# Swapping antibody side chains against an actinomycete FHA domain protein

The starting design was an antibody Fv that could not be placed reliably on its target, an FHA domain-containing protein from Actinomycetota. All complexes here were modeled, and all binding outcomes were predicted from them, not measured.

Target: MLVDEGTDVHETGELALVGSLVCVECGYSISLSVSDELPRCPACGGSRFRRASMFESPTVDADAISPAAALPTWLDSVRKQLEPGDQSVAFEYEGEPVVVSLEEGWTRIGRSGSADIQLDDATVSRRHALIIRTPDDDLRALDDRSLNGLFVNGERVEWAPLVDGDELEIGCYRLYVLES

Starting design: VH: DVQLQESGPSLVKPSQTLSLTCSVTGDSVSRNPWSWIRKFPGNRLEYMGYVVPDDLTGYNPSLKSRISITRDTSKNQYYLDLNSVTTEDTATYYCANYLAYYWGQGTLVTVSA VL: DIVLTQSPATLSVTPGNSVSLSCRASQSVRKYLHWYQQKSHESPRLLIKAADKLESGIPSRFSGSGSGTDFTLSINSVETEDFGMYFCQQDYTPLATFGGGTKLEIK

Co-folded model of the target and the binder:
């Protein structure tokens, strides 16, 4: 329950400013990093959203969402803090930057509590994606039977090589590949 | 050091199912993606398919209706089943890791009446 | 499917001479192309990974070059142990494909 706006409701197809919106039917949250048309709710198919207040989000507390038209502003700060040779993914989770190092082998991404990167959101399949790091430090992403798909740089993929700066879209999350 | 060893029949009759086992030592079958590759008479290599975590598979489209790759993590093994074989399936079969950096020794399977 | 075309199909060479083997991809595989050697009754052995990275334990007379669609394996001063089959392989796509091979044989 992230939305508490009185009468300010937005509908699918309406152009919405950057920030968080919450489906009025089921409470599913979406985050727009650029102004865009509202989709149907990925969780329930509803068409109505309320804008989330930054002070009402239990997961985004008082932090303001300050999306850029392109990459998040915090990404440069995270990139500077990586150790030489690190391969990581970085993403915003509940309003906070999270950085996860990628180990040789595979990293499971999904809603499941057994995932290596758990994204607890209804738009994320329990087994959504895998990132494979080879002994030669090559990175590959695979769709792990997701319902909503895995996207790399805006393109739906079953499989893709990954390089520094690539964006993975997994449900409502965007994860950024960082190689130092 | 990773070692892979194929086992199974060397002779299979047409229309039967070819079943092979790959035993892995030096790595866990659940840790990395694993594959099957075959070499036909005449030296043509064909990547047959792979299995990754949670038993997600990818199969060569030419084999998709006939092939199954599975694994048993308790035995540290993975398997190839190829249904409805013909003499054109005569080949040396290799297990390998997904990127084919490590190969088994290969096992020749002849399909013949 | 990405088709890899190797040429020549057979290359006869006197030991001590140098050779180059070609692999052409039907579309770009960037640097995701690898070279293997297979001698009679042996499994393939990785020689070169990622177009130009020599695998550990492989003699320095082997080298690779290229990117995109055109790749070359070079063997300087061929030795008798080098005779056999050579395959290129791409893993740019989820299902790898192999070239048809080049047989290197003694003249």
């Amino acid at each position: 329950m992230l939305v508490d706006e009185g009468t300010d409701v937005h509908e699918t197809g309406e152009l919405a400013l950057v920030g968080s919106l919450v489906c009025v039917e089921c409470g599913y949250s979406i985050s727009l990093s650029v102004s865009d048309e509202l989709p149907r709710c990925p969780a329930c198919g509803g068409s109505r959203f309320r804008r989330a207040s930054m002070f009402e989000s239990p997961t985004v507390d008082a932090d303001a969402i300050s999306p850029a038209a392109a990459l998040p502003t915090w990404l440069d700060s995270v990139r500077k803090q990586l150790e030489p040779g690190d391969q990581s993914v970085a993403f915003e989770y509940e309003g906070e930057p999270v950085v996860v190092s990628l180990e040789e082998g595979w990293t499971r991404i999904g809603r499941s509590g057994s995932a290596d990167i758990q994204l607890d959101d209804a738009t994320v399949s329990r087994r959504h994606a895998l990132i494979i790091r080879t002994p030669d430090d090559d990175l590959r992403a695979l769709d792990d039977r997701s319902l909503n798909g895995l996207f790399v740089n805006g393109e739906r993929v079953e499989w893709a090589p990954l390089v520094d700066g690539d964006e993975l879209e997994i449900g409502c999350y965007r994860l950024y590949v960082l190689e130092s | 050091d990773v070692q892979l060893q194929e086992s199974g029949p060397s002779l299979v009759k047409p229309s039967q199912t070819l079943s092979l086992t790959c035993s892995v030592t030096g790595d866990s079958v659940s840790r990395n993606p694993w594959s099957w590759i075959r070499k036909f008479p005449g030296n043509r290599l064909e990547y047959m398919g792979y299995v990754v975590p949670d038993d997600l598979t990818g199969y060569n489209p030419s084999l998709k209706s006939r092939i199954s790759i599975t694994r048993d993590t308790s035995k540290n093994q993975y398997y190839l089943d190829l249904n409805s074989v013909t003499t054109e399936d005569t080949a040396t079969y290799y297990c390998a890791n997904y990127l084919a950096y490590y190969w088994g020794q290969g096992t020749l399977v002849t399909v013949s009446a | 499917d990405i088709v890899l075309t190797q040429s020549p199909a057979t290359l006869s060479v006197t030991p001590g001479n140098s050779v180059s083997l070609s692999c052409r991809a039907s579309q770009s595989v960037r640097k995701y192309l690898h070279w293997y050697q297979q001698k009679s009754h042996e499994s393939p052995r990785l020689l070169i990974k990622a177009a130009d990275k020599l695998e550990s334990g492989i003699p320095s007379r082997f080298s690779g070059s290229g990117s995109g669609t055109d790749f070359t394996l070079s063997i300087n001063s061929v030795e008798t142990e080098d005779f056999g089959m050579y395959f290129c392989q791409q893993d740019y796509t989820p299902l790898a494909t192999f070239g048809g091979g080049t047989k290197l044989e003694i003249k």

H: and L: mark the antibody's heavy and light chains, and unprefixed residues are the target's. Numbering is sequential along each chain, not by an antibody scheme.

## H:Arg31Leu

This swap replaced a CDR-H1 arginine that had no known partner. With leucine introduced, the predicted verdict for binding was impairment. The position of the Fv stayed uncertain, so contacts offered no explanation.

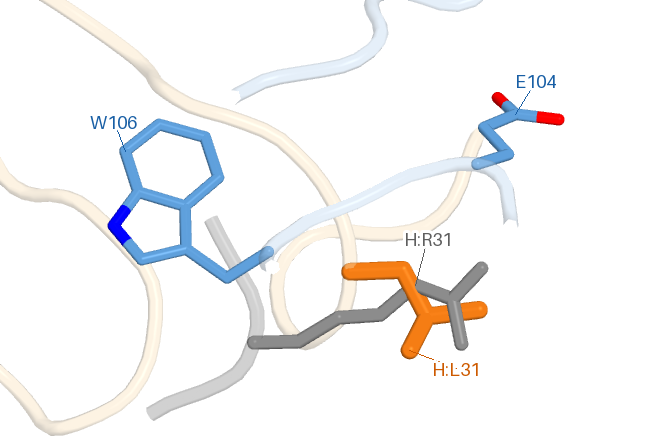
H:Arg31Leu near Glu104 and Trp106, with the old side chain gray, the new one orange and target residues blue. The close-ups each come from a single predicted structure, whose polar contacts are dashed; the text counts only contacts that most of the models share.

## H:Tyr101Asp and L:Arg30Trp

Neither the CDR-H3 tyrosine nor the CDR-L1 arginine had assignable contacts in the starting design. In this variant, modeled recognition of the target was poorer. Docking remained unresolved, and neither swap could be singled out.

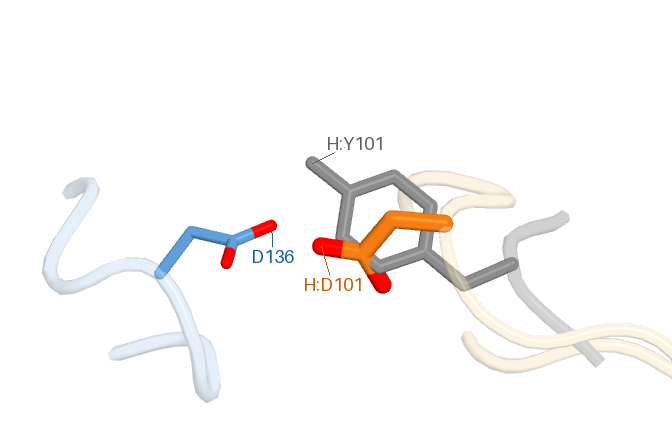
H:Tyr101Asp with Asp136.

## H:Leu99Phe

The CDR-H3 leucine likewise had no established partner. Bottom line on this swap: improved predicted binding, and a new running best. The Fv now had a definite pose, with the phenylalanine against Ile132, Thr134 and Arg140. A broad, flat ring probably covered these strand residues better than leucine could.

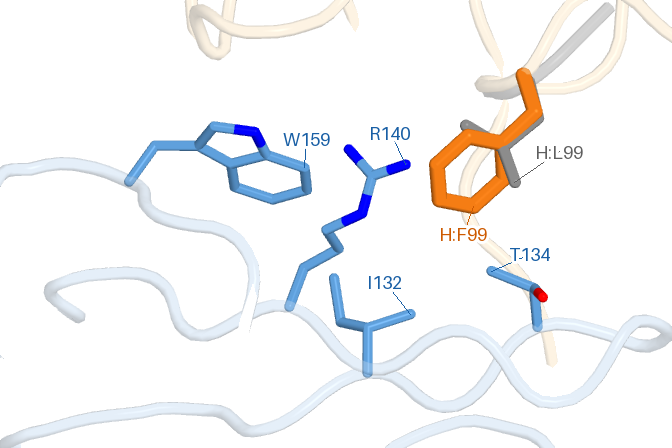
H:Leu99Phe with Ile132, Thr134, Arg140 and Trp159.

## H:Asn32Asp and L:Asp91Ser

H:Asn32 in CDR-H1 grazed Gly105 and Trp106, while L:Asp91 in CDR-L3 held Arg140 through a salt bridge and a backbone hydrogen bond. Predicted affinity for this variant went down, and its placement became unreliable. Losing the charge pair was a plausible cause, though the new heavy-chain charge may also have mattered.

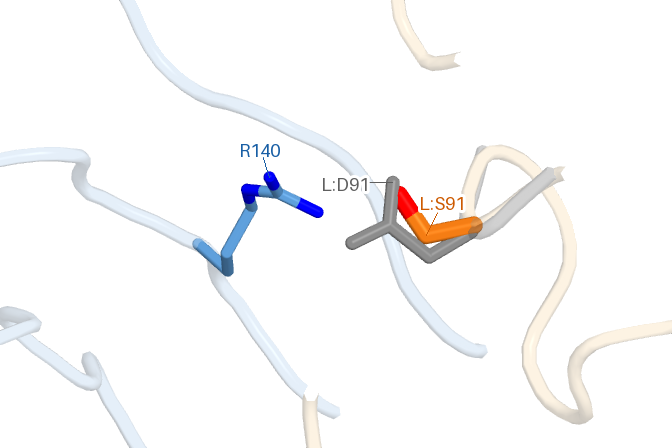
L:Asp91Ser with Arg140, the variant overlaid on the earlier design's pose.

## H:Tyr98Val and L:Asp91Tyr

H:Tyr98 in CDR-H3 rested on Trp159, and L:Asp91 paired with Arg140. With both swaps in, the computed verdict was weaker binding. No dependable pose emerged. An aromatic contact and a salt bridge had been given up together, and either loss might have been responsible.

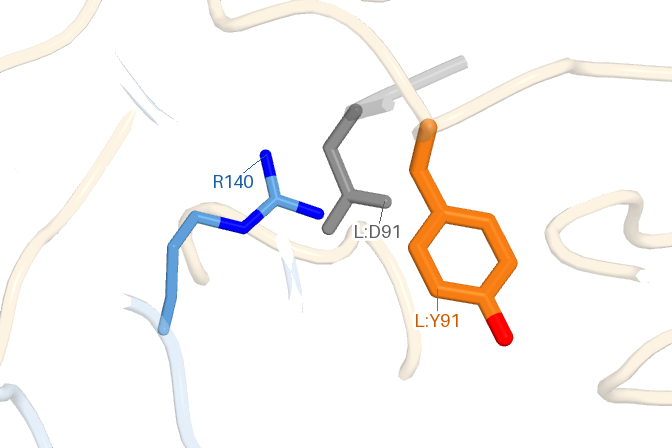
L:Asp91Tyr with Arg140.

## L:Pro94Ile

This CDR-L3 proline lay against Trp159. In the isoleucine variant, predicted recognition was better, making it the running best. Isoleucine kept Trp159 and reached Leu142, probably filling that greasy patch more fully. Elsewhere, H:Val52 met Trp106 and L:Asp91 gained a backbone hydrogen bond to Trp159, while H:Leu56 left Asp144.

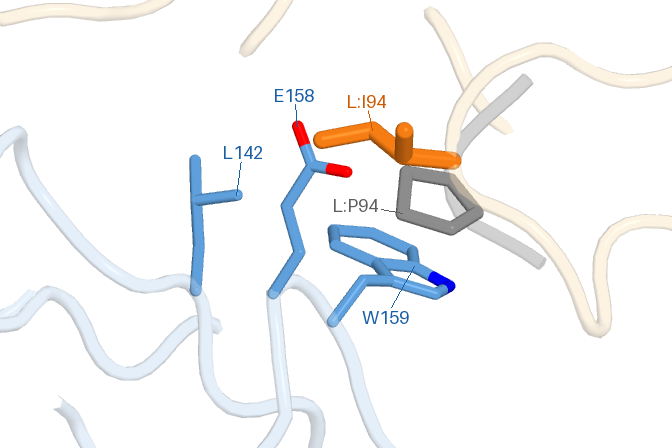
L:Pro94Ile with Leu142, Glu158 and Trp159.

## H:Tyr101Lys

In the running best, H:Tyr101 leaned on Pro135 and Asp136 and hydrogen-bonded to the latter. The bottom line for lysine was poorer modeled binding. Despite the nearby acid, it made no lasting contact. A flexible, solvent-loving side chain apparently could not replace the ring and its hydroxyl.

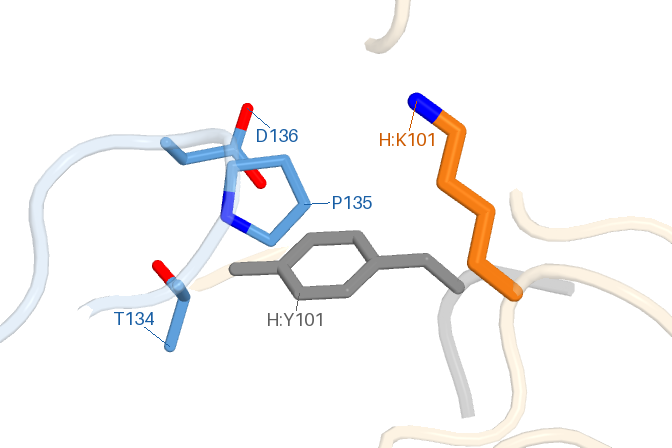
H:Tyr101Lys with Thr134, Pro135 and Asp136.

## H:Arg31Tyr

H:Arg31 now donated a hydrogen bond to the backbone of Glu104. Predicted affinity fell with tyrosine there. The ring only brushed Trp106, seemingly a poor trade for that bond. Leucine had also lost here, which suggested that arginine's long, polar side chain suited this spot.

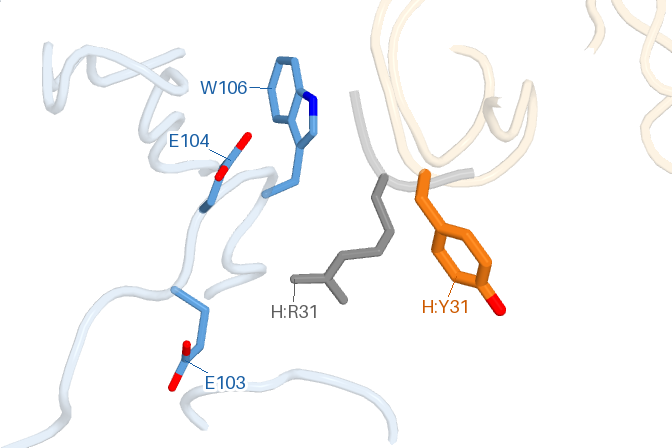
H:Arg31Tyr with Glu103, Glu104 and Trp106.

## H:Asn32Arg and H:Asp54Arg

H:Asn32 skimmed Gly105 and Trp106. H:Asp54 in CDR-H2 formed a salt bridge with Arg108 and a backbone hydrogen bond to Arg145, but also sat near the like-charged Asp144. With both arginines introduced, the predicted verdict was severe impairment, and the pose was no longer trustworthy. Repulsion from the target's arginines was a likely contributor, although crowding at H:32 could not be excluded.

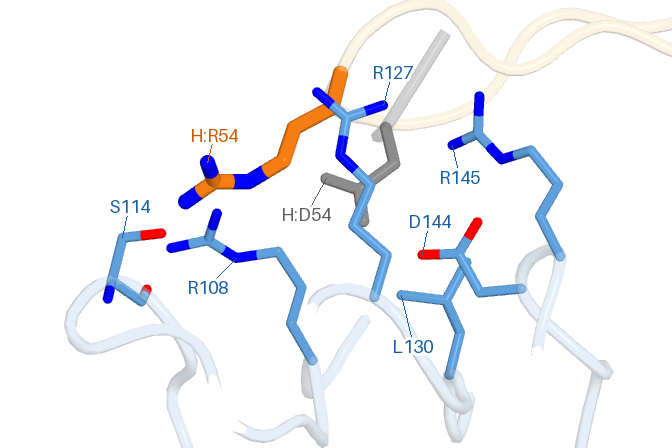
H:Asp54Arg with Arg108, Arg127, Asp144 and Arg145, the variant overlaid on the earlier design's pose.

## L:Ile94Thr

L:Ile94 sat against Leu142 and Trp159. In the threonine variant, modeled recognition was far poorer, with no settled pose. Threonine keeps the branching but is smaller and polar, so this single swap pointed to a need for hydrophobic surface here.

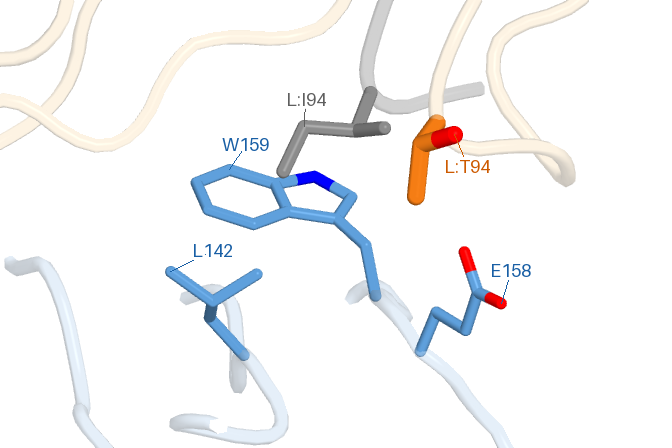
L:Ile94Thr with Leu142, Glu158 and Trp159.

## H:Pro53Ala and H:Tyr98Phe

H:Pro53 in CDR-H2 touched Trp106, and H:Tyr98 touched Trp159. Bottom line on the pair: better predicted binding, so both joined the running best. Alanine reached Trp106, Arg108 and Leu130, perhaps because the loop could settle closer, while phenylalanine kept Trp159 without a hydroxyl. H:Asn32 gained a hydrogen bond to the Gly105 backbone and L:Glu55 moved away from the like-charged Asp136, though L:Asp91 lost its bond to Trp159. The credit could not be divided.

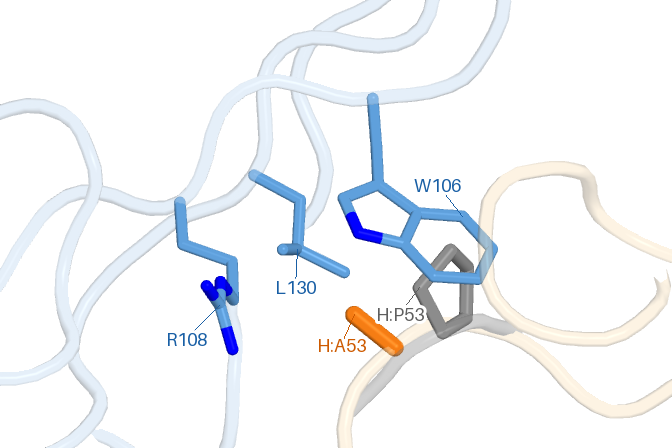
H:Pro53Ala with Trp106, Arg108 and Leu130, the old binder overlaid on the new pose.

## H:Asp54Met and H:Leu56Phe

H:Asp54 paired with Arg108 and touched Arg127, still close to Asp144. Its CDR-H2 neighbor H:Leu56 lay across Leu142, Asp144 and Arg145. Predicted affinity for this variant dropped. Methionine found no stable partner, and phenylalanine missed Arg145. H:Val52 also lost Trp106 and H:Ala53 lost Arg108 and Leu130, suggesting that the pair unseated the loop.

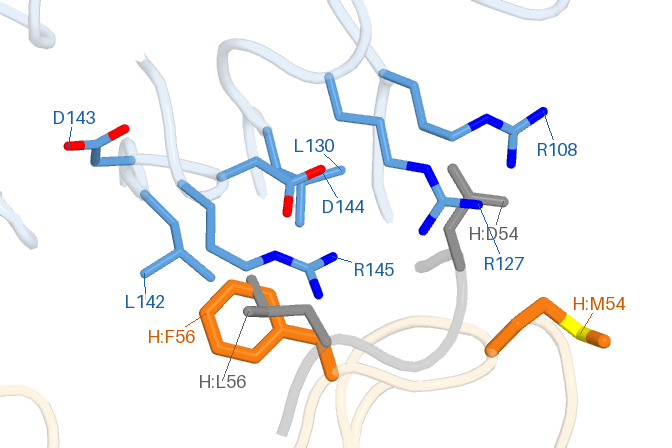
H:Asp54Met and H:Leu56Phe with Arg108, Arg127, Leu142, Asp144 and Arg145.

## H:Pro33Met and L:Ile94Leu

H:Pro33 in CDR-H1 rested on Trp106, and L:Ile94 on Leu142 and Trp159. With these swaps, the computed verdict for binding was improvement, and the variant became the running best. Methionine extended from Trp106 to Ile132, and leucine added Glu158. Together, their reach probably outweighed the costs: H:Asn32, H:Val52 and H:Ala53 let go of Gly105, Trp106 and Arg108 respectively, and L:Glu55 returned toward Asp136.

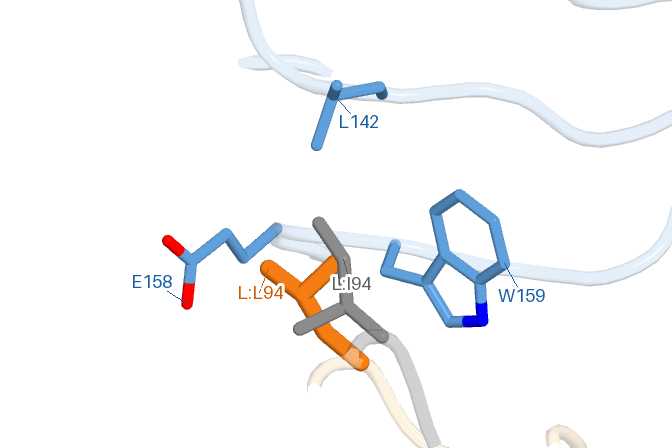
L:Ile94Leu with Leu142, Glu158 and Trp159.

## H:Ala53Ile and L:Asp91Leu

H:Ala53 contacted Trp106 and Leu130, and L:Asp91 still held Arg140. In this variant, predicted recognition was poorer. Isoleucine added Arg108 and H:Tyr101 regained Pro135 and Asp136, but H:Met33 came off Trp106. Leucine kept only the backbone bond to Arg140. The missing salt bridge, crowding around Trp106, or both may have canceled the gains.

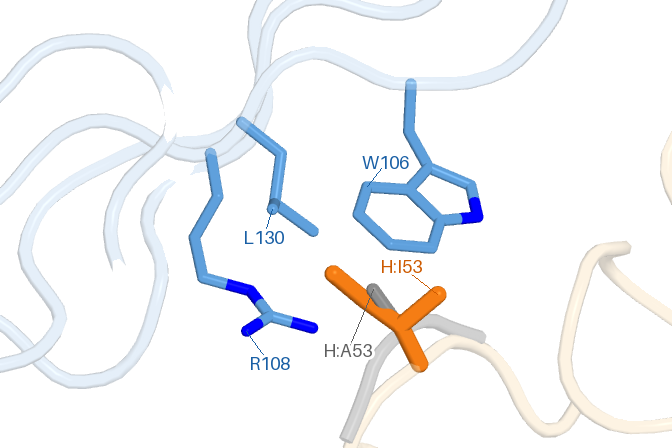
H:Ala53Ile with Trp106, Arg108 and Leu130.

## H:Leu56Phe and L:Asp91Ser

H:Leu56 spanned Leu142, Asp144 and Arg145, while L:Asp91 supplied the charge opposite Arg140. The bottom line was poorer predicted binding. Phenylalanine lost Asp144, and serine hydrogen-bonded to Arg140, probably a weaker substitute for the salt bridge. H:Asp54 also lost its bond to Arg145, H:Phe99 left Ile132, and L:Lys49 no longer lay against Asp136. Both swaps had appeared in losing variants before, but never alone.

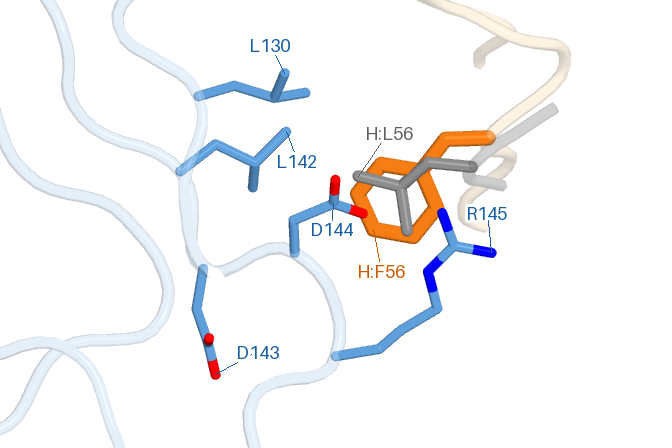
H:Leu56Phe with Leu142, Asp144 and Arg145.

## The overall best design

The best design came from the H:Pro33Met and L:Ile94Leu variant, which also carried H:Leu99Phe, H:Pro53Ala and H:Tyr98Phe. It was predicted to bind far better than the start, with a confidently modeled interface.

Final design: VH: DVQLQESGPSLVKPSQTLSLTCSVTGDSVSRNMWSWIRKFPGNRLEYMGYVVADDLTGYNPSLKSRISITRDTSKNQYYLDLNSVTTEDTATYYCANFFAYYWGQGTLVTVSA VL: DIVLTQSPATLSVTPGNSVSLSCRASQSVRKYLHWYQQKSHESPRLLIKAADKLESGIPSRFSGSGSGTDFTLSINSVETEDFGMYFCQQDYTLLATFGGGTKLEIK

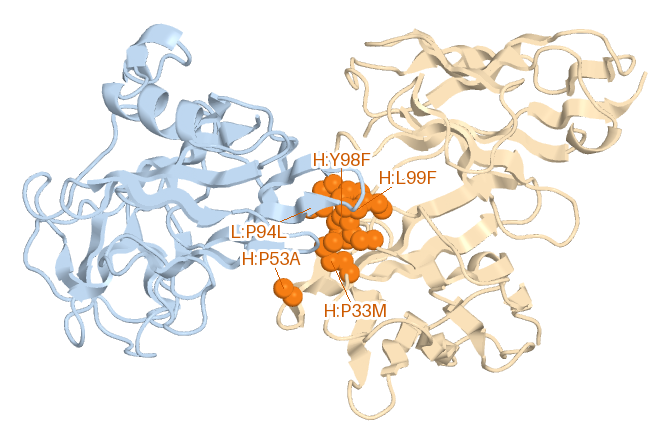
The whole final complex, with the target pale blue, the binder pale orange and side chains that differ from the start as orange spheres.

## What this target wants from a binder

The predictions favored hydrophobic cover for the target's exposed strands. The clearest evidence was for phenylalanine at H:99, over Ile132, Thr134, Arg140 and Trp159, and a large aliphatic residue at L:94, against Leu142 and Trp159. With support only from paired swaps, they also favored phenylalanine at H:98 on Trp159, plus methionine at H:33 and a small alanine at H:53 around Trp106.

Around that core, they favored keeping L:Asp91 opposite Arg140, H:Asp54 by the target's arginines and H:Leu56 across Leu142, Asp144 and Arg145, although none was swapped alone. L:Tyr32 and L:Tyr92 covered Pro161, and the framework residue L:Lys49 paired with Asp136, but these went untested.

The models argued against a small polar residue at L:94 and, less directly, against removing the acid at L:91 or putting positive charge or extra bulk into CDR-H2. Replacing H:Arg31 or H:Tyr101 also lowered predicted binding, even though neither made a steady contact in the final complex.